The target is a DUF1311 domain-containing protein from Salmonella enterica.

Target sequence: MKKALILCLMFSFSSMADQYSACIDKSDGVTSNIRDCDVQEMERLDHLLNKAYKHIINELKQNEQPEQVNRLKEAQRAWLKYRDANCGFIYSETGGTIDLLNGDGCIIEMTKDRAKQLEEFAEQYD

Starting nanobody, numbered sequentially along the chain: QVQLQESGGGLVQAGGSLTLSCAVSGLTLSDYSAGWFRQAPGKEREFVAAISILGYNAYYTDSVKGRFTISRDNAKNTVFLQMNSLKPEDTAVYYCAALQGDFLELLRGGPDDAYWGQGTQVTVSS

Predicted structure:
Amino acid sequence: MKKALILCLMFSFSSMADQYSACIDKSDGVTSNIRDCDVQEMERLDHLLNKAYKHIINELKQNEQPEQVNRLKEAQRAWLKYRDANCGFIYSETGGTIDLLNGDGCIIEMTKDRAKQLEEFAEQYD
Amino acid sequence: QVQLQESGGGLVQAGGSLTLSCAVSGLTLSDYSAGWFRQAPGKEREFVAAISILGYNAYYTDSVKGRFTISRDNAKNTVFLQMNSLKPEDTAVYYCAALQGDFLELLRGGPDDAYWGQGTQVTVSS
């Protein structure tokens, strides 16, 4: 029985969120380095969000539910405007450079929460 | 019919400045995120700058940070790119894009469902 092939592929899978934490640790607290990490995390979360969103849209189309497709599209457009306005408030809160980091955090957390919500909806079709 | 019309390109000496404009018709720009891309001869189109729907968030490729500023005037349905301290490496055709979606998707290279302009040539002489 050749059992060695079963175990060779499970090494060192880090979550993508762990990559963000490692990036922040390497930033040494330098604002520009932190913001580079923030952009990478925003891109990762945007990808997760869009994957879930497209999955739901495709399932709704396949089930011939065009009104539900339109409602989800409208919800997503409204959410994007809300995120921009909400985090825009944070980006302007003190007038100092900390606003840049707090605003980035706002984008990250709101996108993470929305991605999770859409992923949970998408699971209904699996 | 949606149209994006870039203008303001031309020949400029290194160290000079240009302002690009993108006049948009056939859509309400205040519902769209926007961006600028560029393509040098023999190279792939690359991301330059993106701005969120309400304009509170702007992101830039590393080579233009501190020199270029993206802005929008939703009342005039126009997107701008202020280019300062121009270098010969900035020589390219510059394209405006509008996306009914997250401006973070523009950072990934301009998705297929974006609207694109025809481009304006910027040439920076040494």
């Amino acid at each position: 029985m050749k059992k060695a092939l079963i175990l060779c592929l499970m090494f060192s899978f880090s979550s993508m969120a762990d990559q963000y934490s490692a990036c922040i640790d390497k930033s040494d607290g330098v604002t520009s380095n932190i913001r580079d990490c923030d952009v990478q995390e925003m891109e990762r979360l945007d990808h997760l969000l869009n994957k879930a969103y497209k999955h739901i849209i495709n399932e709704l189309k396949q089930n011939e539910q065009p009104e539900q497709v339109n409602r989800l599209k409208e919800a997503q457009r409204a959410w994007l405007k809300y995120r921009d306005a909400n985090c825009g408030f944070i980006y302007s809160e003190t007038g100092g450079t900390i606003d840049l980091l707090n605003g980035d955090g706002c984008i990250i957390e709101m996108t993470k929460d929305r991605a999770k919500q859409l992923e949970e909806f998408a699971e209904q079709y699996d | 019919q949606v149209q994006l019309q870039e203008s303001g390109g031309g020949l400029v000496q290194a160290g000079g400045s240009l302002t690009l404009s993108c006049a948009v018709s056939g859509l309400t720009l205040s519902d769209y995120s926007a961006g600028w891309f560029r393509q040098a001869p023999g190279k792939e189109r690359e991301f330059v700058a993106a701005i969120s729907i309400l304009g509170y968030n702007a992101y830039y490729t590393d080579s233009v940070k501190g020199r270029f500023t993206i802005s929008r005037d939703n009342a005039k349905n126009t997107v701008f790119l202020q280019m300062n301290s121009l270098k010969p490496e900035d020589t390219a055709v510059y394209y405006c894009a509008a996306l009914q979606g997250d401006f973070l998707e523009l950072l990934r290279g301009g998705p297929d469902d974006a609207y694109w302009g025809q481009g304006t040539q910027v040439t920076v002489s040494s």

All structures and binding changes here are computed rather than measured, and reflect how a structure prediction model rates each variant's interface.

The first mutant combines I53R in the nanobody's CDR2 with Q100E in CDR3, and predicted affinity rises sharply. I53 lies against target K81, and the arginine keeps that contact while adding a salt bridge to target D84. Q100 rests on target R77, whereas the glutamate also pairs with the charges of R77 and K81. The pose shifts: binder Y56 gains contacts with target R35, Y91 and S92, while binder D31 loses its salt bridge to K81, and binder S52 and L54 lose their hydrogen bonds to D84. Better charge matching probably explains the gain, though neither mutation is tested alone. This mutant becomes the parent sequence, the design on which further mutations are made.

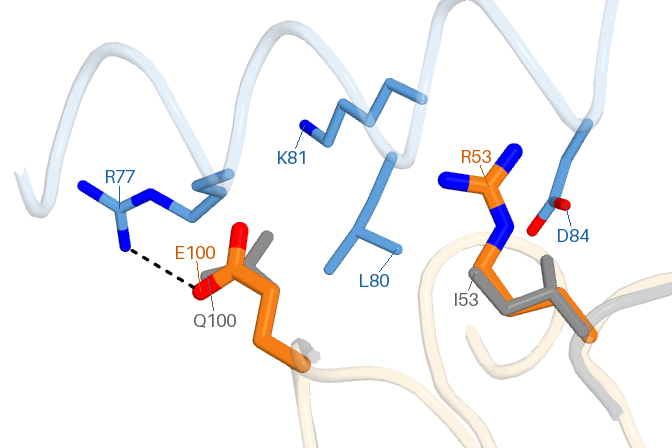
I53R and Q100E beside target R77, L80, K81 and D84, with the old binder laid onto the new pose, old side chains in gray, new ones in orange and target residues in blue. In every panel, a dashed line is a polar contact in that particular model; the text counts only contacts that most of the models share.

With Y56F in CDR2 and L104Y in CDR3, computed binding goes down steeply. F56 retains the backbone hydrogen bond to target R35 and the packing against target Y91. It has no hydroxyl to offer target S92, however, and no longer touches target L100. Y104 meets target M42, E43 and D46, as the leucine does. Elsewhere, binder N57 leaves M42 and binder D31 regains its salt bridge to K81. Either the lost CDR2 contacts or the fit of the tyrosine could be responsible, and the parent sequence is kept.

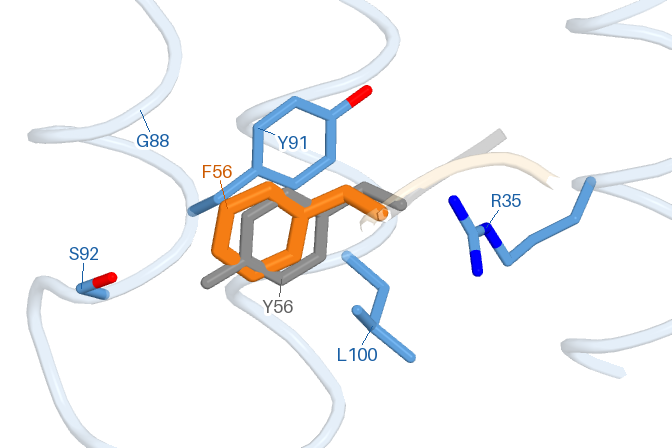
Y56F with target R35, G88, Y91, S92 and L100.

The mutant carrying N57D, D102G and L104Y is far less likely to bind, by the model. In the parent sequence, N57 sits against target M42 and hydrogen-bonds to target Y91 and D104. Binder D102 touches target L80 and forms a salt bridge with target R83, although it lies near the like charge of target D46. An aspartate at 57 might be repelled by target D104, and a glycine might loosen CDR3. The model cannot place this mutant reliably, so both ideas are conjecture.

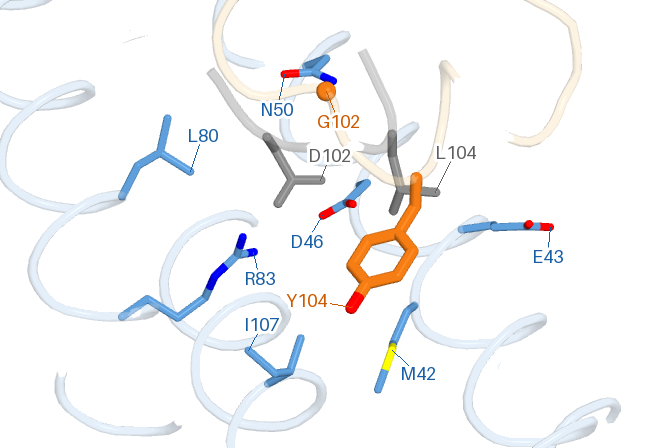
L104Y and D102G among target M42, E43, D46, N50, L80, R83 and I107.

Pairing G101F with L104M greatly reduces predicted binding. G101 only grazes target L80, while the phenylalanine spreads over target K73, R77 and L80. The methionine keeps target E43 and D46 but gives up M42. Binder D102 picks up target N50 and loses its salt bridge to R83, and the bridge from binder R108 to D46 also disappears. The added bulk may push CDR3 out of its charge pairs, at a cost that the new packing does not repay.

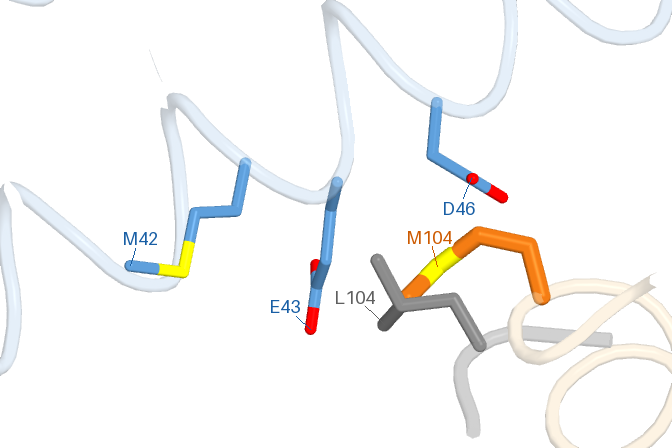
L104M next to target M42, E43 and D46.

N57S with L104K brings a large fall in predicted affinity. No dependable complex emerges, which leaves only the old contacts as a guide. Serine may be too short to reach the target's Y91 and D104 as N57 does. Lysine might seem a match for the acidic target residues E43 and D46, but L104 also covers the hydrophobic M42, where a charged group could be costly to bury.

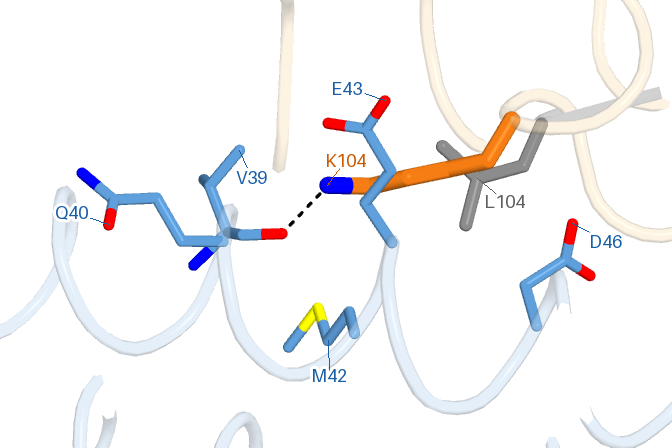
L104K with target V39, Q40, M42, E43 and D46.

After the neighbouring CDR2 mutations N57T and A58V, computed binding goes down. Threonine exchanges the asparagine's hydrogen bonds and packing for glancing contact with target R35, V39, M42, Y91 and D104. Binder position 58 only brushes target V39, whether it holds alanine or valine. The likely cost is that position 57 now has neither a polar anchor nor firm packing, although A58V may contribute.

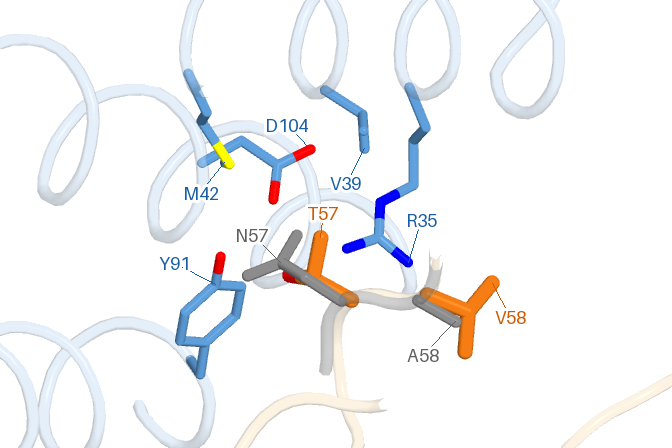
N57T and A58V near target R35, V39, M42, Y91 and D104.

Combining R53S and Y56F leaves predicted binding much reduced. The short, neutral serine loses the arginine's packing on target K81 and its salt bridge with D84, which it hardly reaches. F56 again keeps target R35 and Y91 while losing S92 and L100, and binder N57 again comes away from target M42. CDR2 thus seems to loosen on both sides with nothing gained in return.

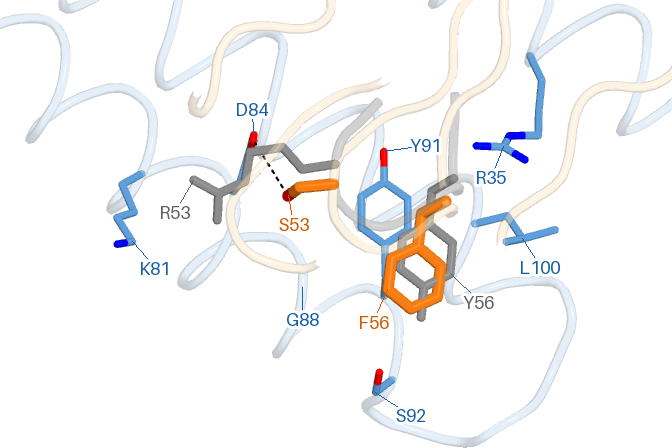
Y56F and R53S with target R35, K81, D84, G88, Y91, S92 and L100.

E100T and L104S together make the nanobody much less likely to bind, by the model. Threonine cannot form the glutamate's salt bridges to target R77 and K81, and is left in faint contact with L80. S104 hydrogen-bonds to target D46 but no longer covers M42 or E43, and binder R108 loses its salt bridge to D46. The new hydrogen bond appears to be poor compensation for the missing charge pairs and packing.

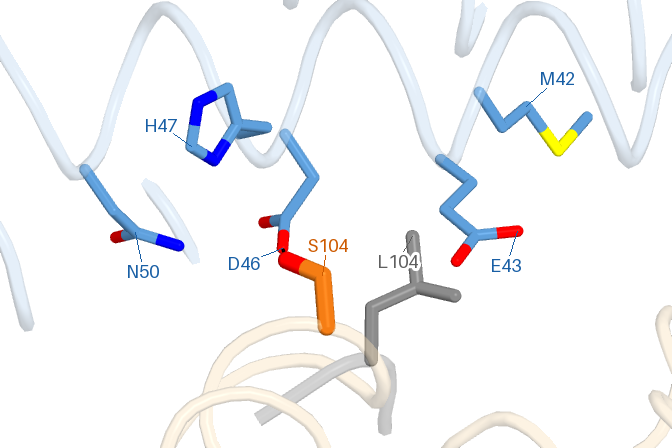
L104S beside target M42, E43, D46, H47 and N50.

For the mutant with R53L, L54A and Y56F, predicted affinity falls a long way. Its placement on the target is uncertain, so new contacts cannot be read. The mutations remove the charge that pairs with target D84 and the hydroxyl that bonds to target S92. They also shorten L54, which only skims target D84 and G88. The lost charge is a plausible cause, in line with the mutant containing R53S.

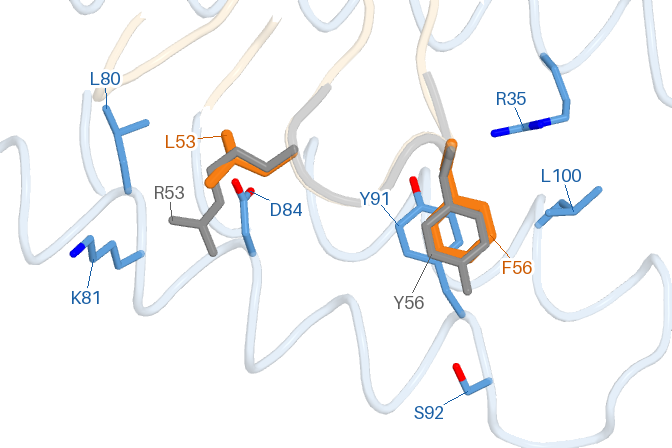
Y56F and R53L, laid onto the parent sequence's pose, with target R35, L80, K81, D84, Y91, S92 and L100.

Changing CDR2 with L54T, Y56N and N57Y sends computed binding far down. The model again settles on no convincing arrangement. L54 has little contact to lose, but an asparagine at 56 lacks the ring that lies against target Y91 and L100. A tyrosine at 57 may also be too large for the space between target M42, Y91 and D104.

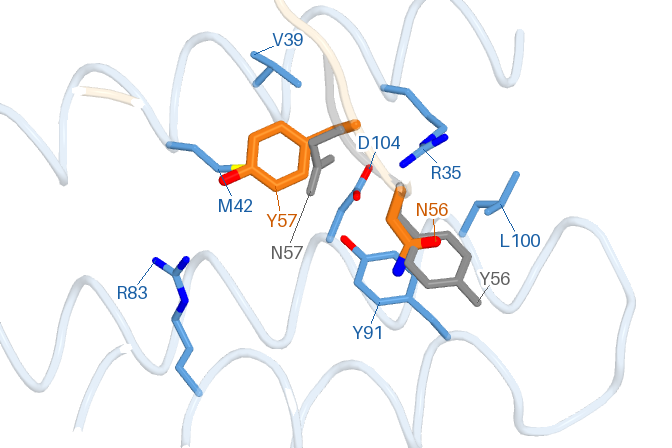
N57Y and Y56N, superimposed on the parent sequence's pose, with target R35, V39, M42, R83, Y91, L100 and D104.

R53T plus Y56L also strongly reduces predicted binding. There is no trustworthy pose to inspect, but threonine cannot replace the arginine's salt bridge to target D84. Leucine offers neither a flat ring for target Y91 nor a hydroxyl for S92. Either loss could matter, and the parent sequence still carries only I53R and Q100E.

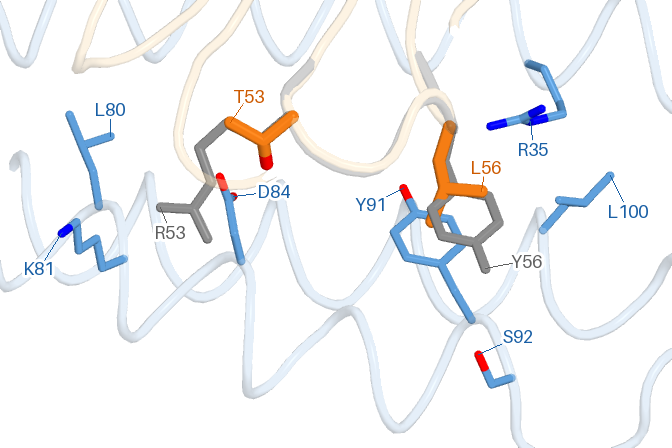
Y56L and R53T, overlaid on the parent sequence's pose, with target R35, L80, K81, D84, Y91, S92 and L100.

When Y56F is paired with N57V, predicted affinity rises. F56 holds the backbone hydrogen bond to target R35 and lies against G88 and Y91, giving up S92 and L100. V57 drops the hydrogen bonds to target Y91 and D104 but stays on M42. Binder D102 also comes close to the like charge of target D84, so the contacts alone do not explain the gain.

One reading is that phenylalanine and valine form a compatible nonpolar pair: V57 keeps the M42 contact that N57 loses beside F56 in earlier mutants, and there are fewer polar groups to strip of water. The side-chain hydrogen bonds of Y56 and N57 are evidently dispensable in this combination. Both mutations enter the parent sequence.

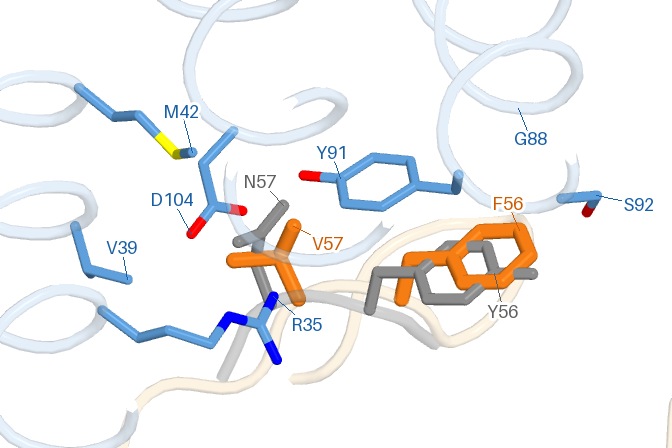
N57V and Y56F among target R35, V39, M42, G88, Y91, S92 and D104.

With R53K, F56W and G101N, the model finds binding far less likely. It gives no reliable structure for the complex. Lysine preserves the charge of R53, but may lack the reach and geometry to pair with target D84. Tryptophan could crowd target G88 and Y91, where F56 sits. Asparagine could restrict the backbone at G101, which scarcely touches target L80. These effects cannot be separated, and none of the mutations is kept.

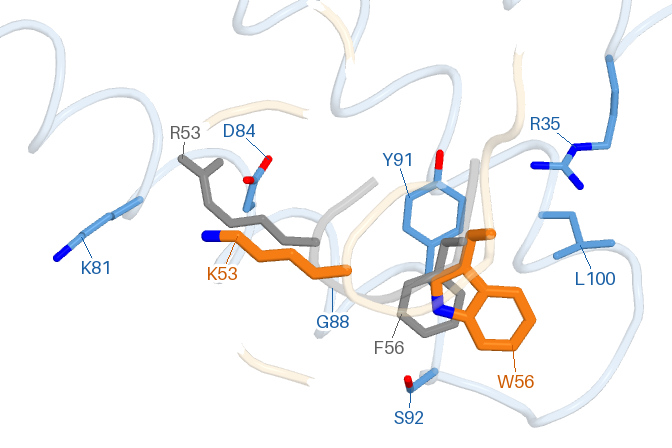
F56W and R53K with target R35, K81, D84, G88, Y91, S92 and L100.

The mutant with L54N, L107V and G110D shows improved predicted binding. L54 makes only light contact with target D84, A85 and G88, whereas the asparagine hydrogen-bonds to the backbone of D84. G110 has no lasting partner, and the aspartate forms a salt bridge with target K54. Binder position 107 stays at the fringe of target E43 with either side chain. The gain probably comes from giving underused positions polar partners, though the individual shares are unknown. All three mutations are carried forward.

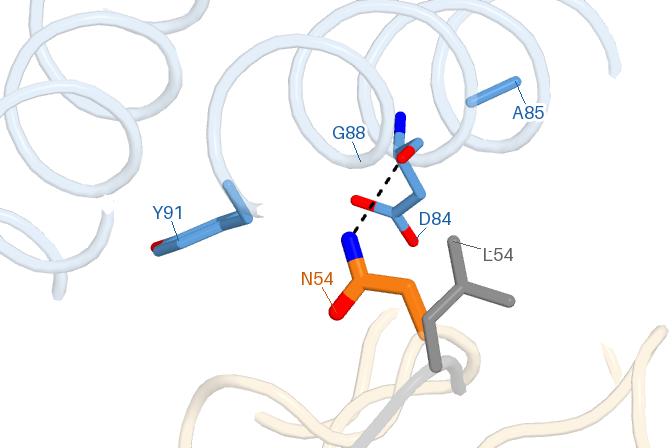
L54N beside target D84, A85, G88 and Y91.

On adding D102S, L104F and P111V, computed binding goes up. D102 touches target L80 and pairs with R83, but it also sits near the acidic target residues D46 and D84. Serine gives up those contacts and hydrogen-bonds to D46, plausibly relieving repulsion. F104 covers target M42, E43 and D46, where the leucine in the current parent sequence reaches only M42 and D46. Neither proline nor valine at 111 makes a steady contact.

Binder R53 also gains a hydrogen bond to the backbone of target L80, and binder E100 recovers a salt bridge to R77 that is absent in the current parent sequence. No single mutation can take the credit, and all three are kept.

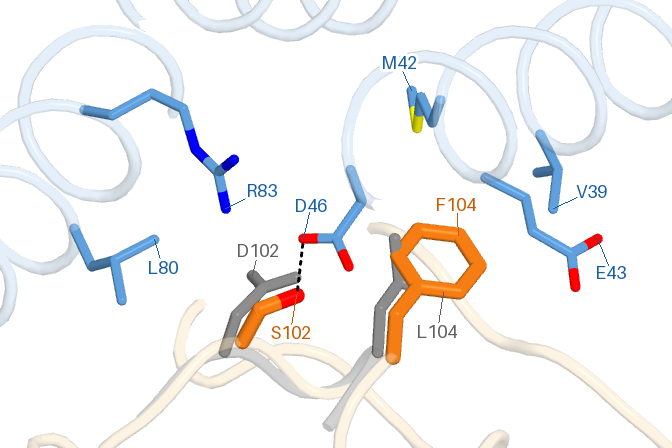
L104F and D102S with target V39, M42, E43, D46, L80 and R83.

This last mutant is the best design overall, with a confidently modelled interface and predicted affinity far above that of the starting nanobody. It carries I53R, L54N, Y56F, N57V, Q100E, D102S, L104F, L107V, G110D and P111V.

Final sequence: QVQLQESGGGLVQAGGSLTLSCAVSGLTLSDYSAGWFRQAPGKEREFVAAISRNGFVAYYTDSVKGRFTISRDNAKNTVFLQMNSLKPEDTAVYYCAALEGSFFELVRGDVDDAYWGQGTQVTVSS

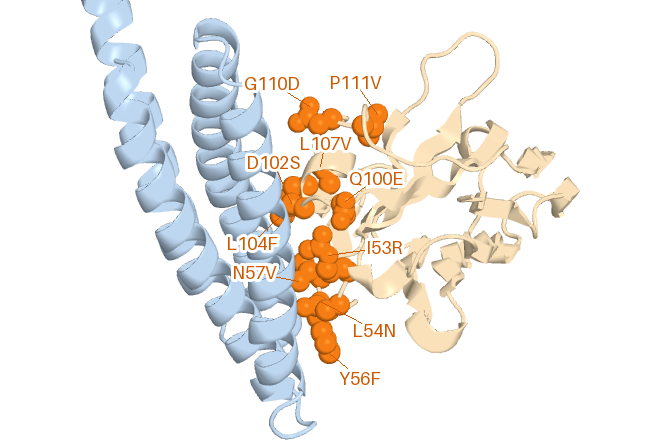
The whole final complex, with the target in pale blue, the binder in pale orange and side chains that differ from the start as orange spheres.

On this helical face of the target, the predictions favor a binder that matches charge locally. That means arginine at binder position 53 for target D84, glutamate at 100 for target R77 and K81, arginine at 108 for target D46, and aspartate at 110 for target K54. Small, neutral hydrogen-bonding side chains fit between these anchors, with binder N54 on the backbone of D84 and binder S102 on D46.

The predictions also favor nonpolar packing around target M42 and Y91, supplied by binder F56 together with V57, and by phenylalanine or leucine at 104. Binder Y59 extends this patch over target V39 and E43, while binder D31 rests against target K81.

The choices to avoid are less certain, because each appears only alongside other mutations. Predicted binding falls in every mutant that replaces R53 or E100, or that breaks the salt bridge from R108 to target D46. It also falls in those with tyrosine, methionine, lysine or serine at binder position 104, with asparagine, leucine or tryptophan at 56, with aspartate, serine, threonine or tyrosine at 57, or with phenylalanine or asparagine in place of G101. The predictions favor keeping the charged anchors, treating positions 56 and 57 as a pair, and seeking new polar contacts from positions that make little contact.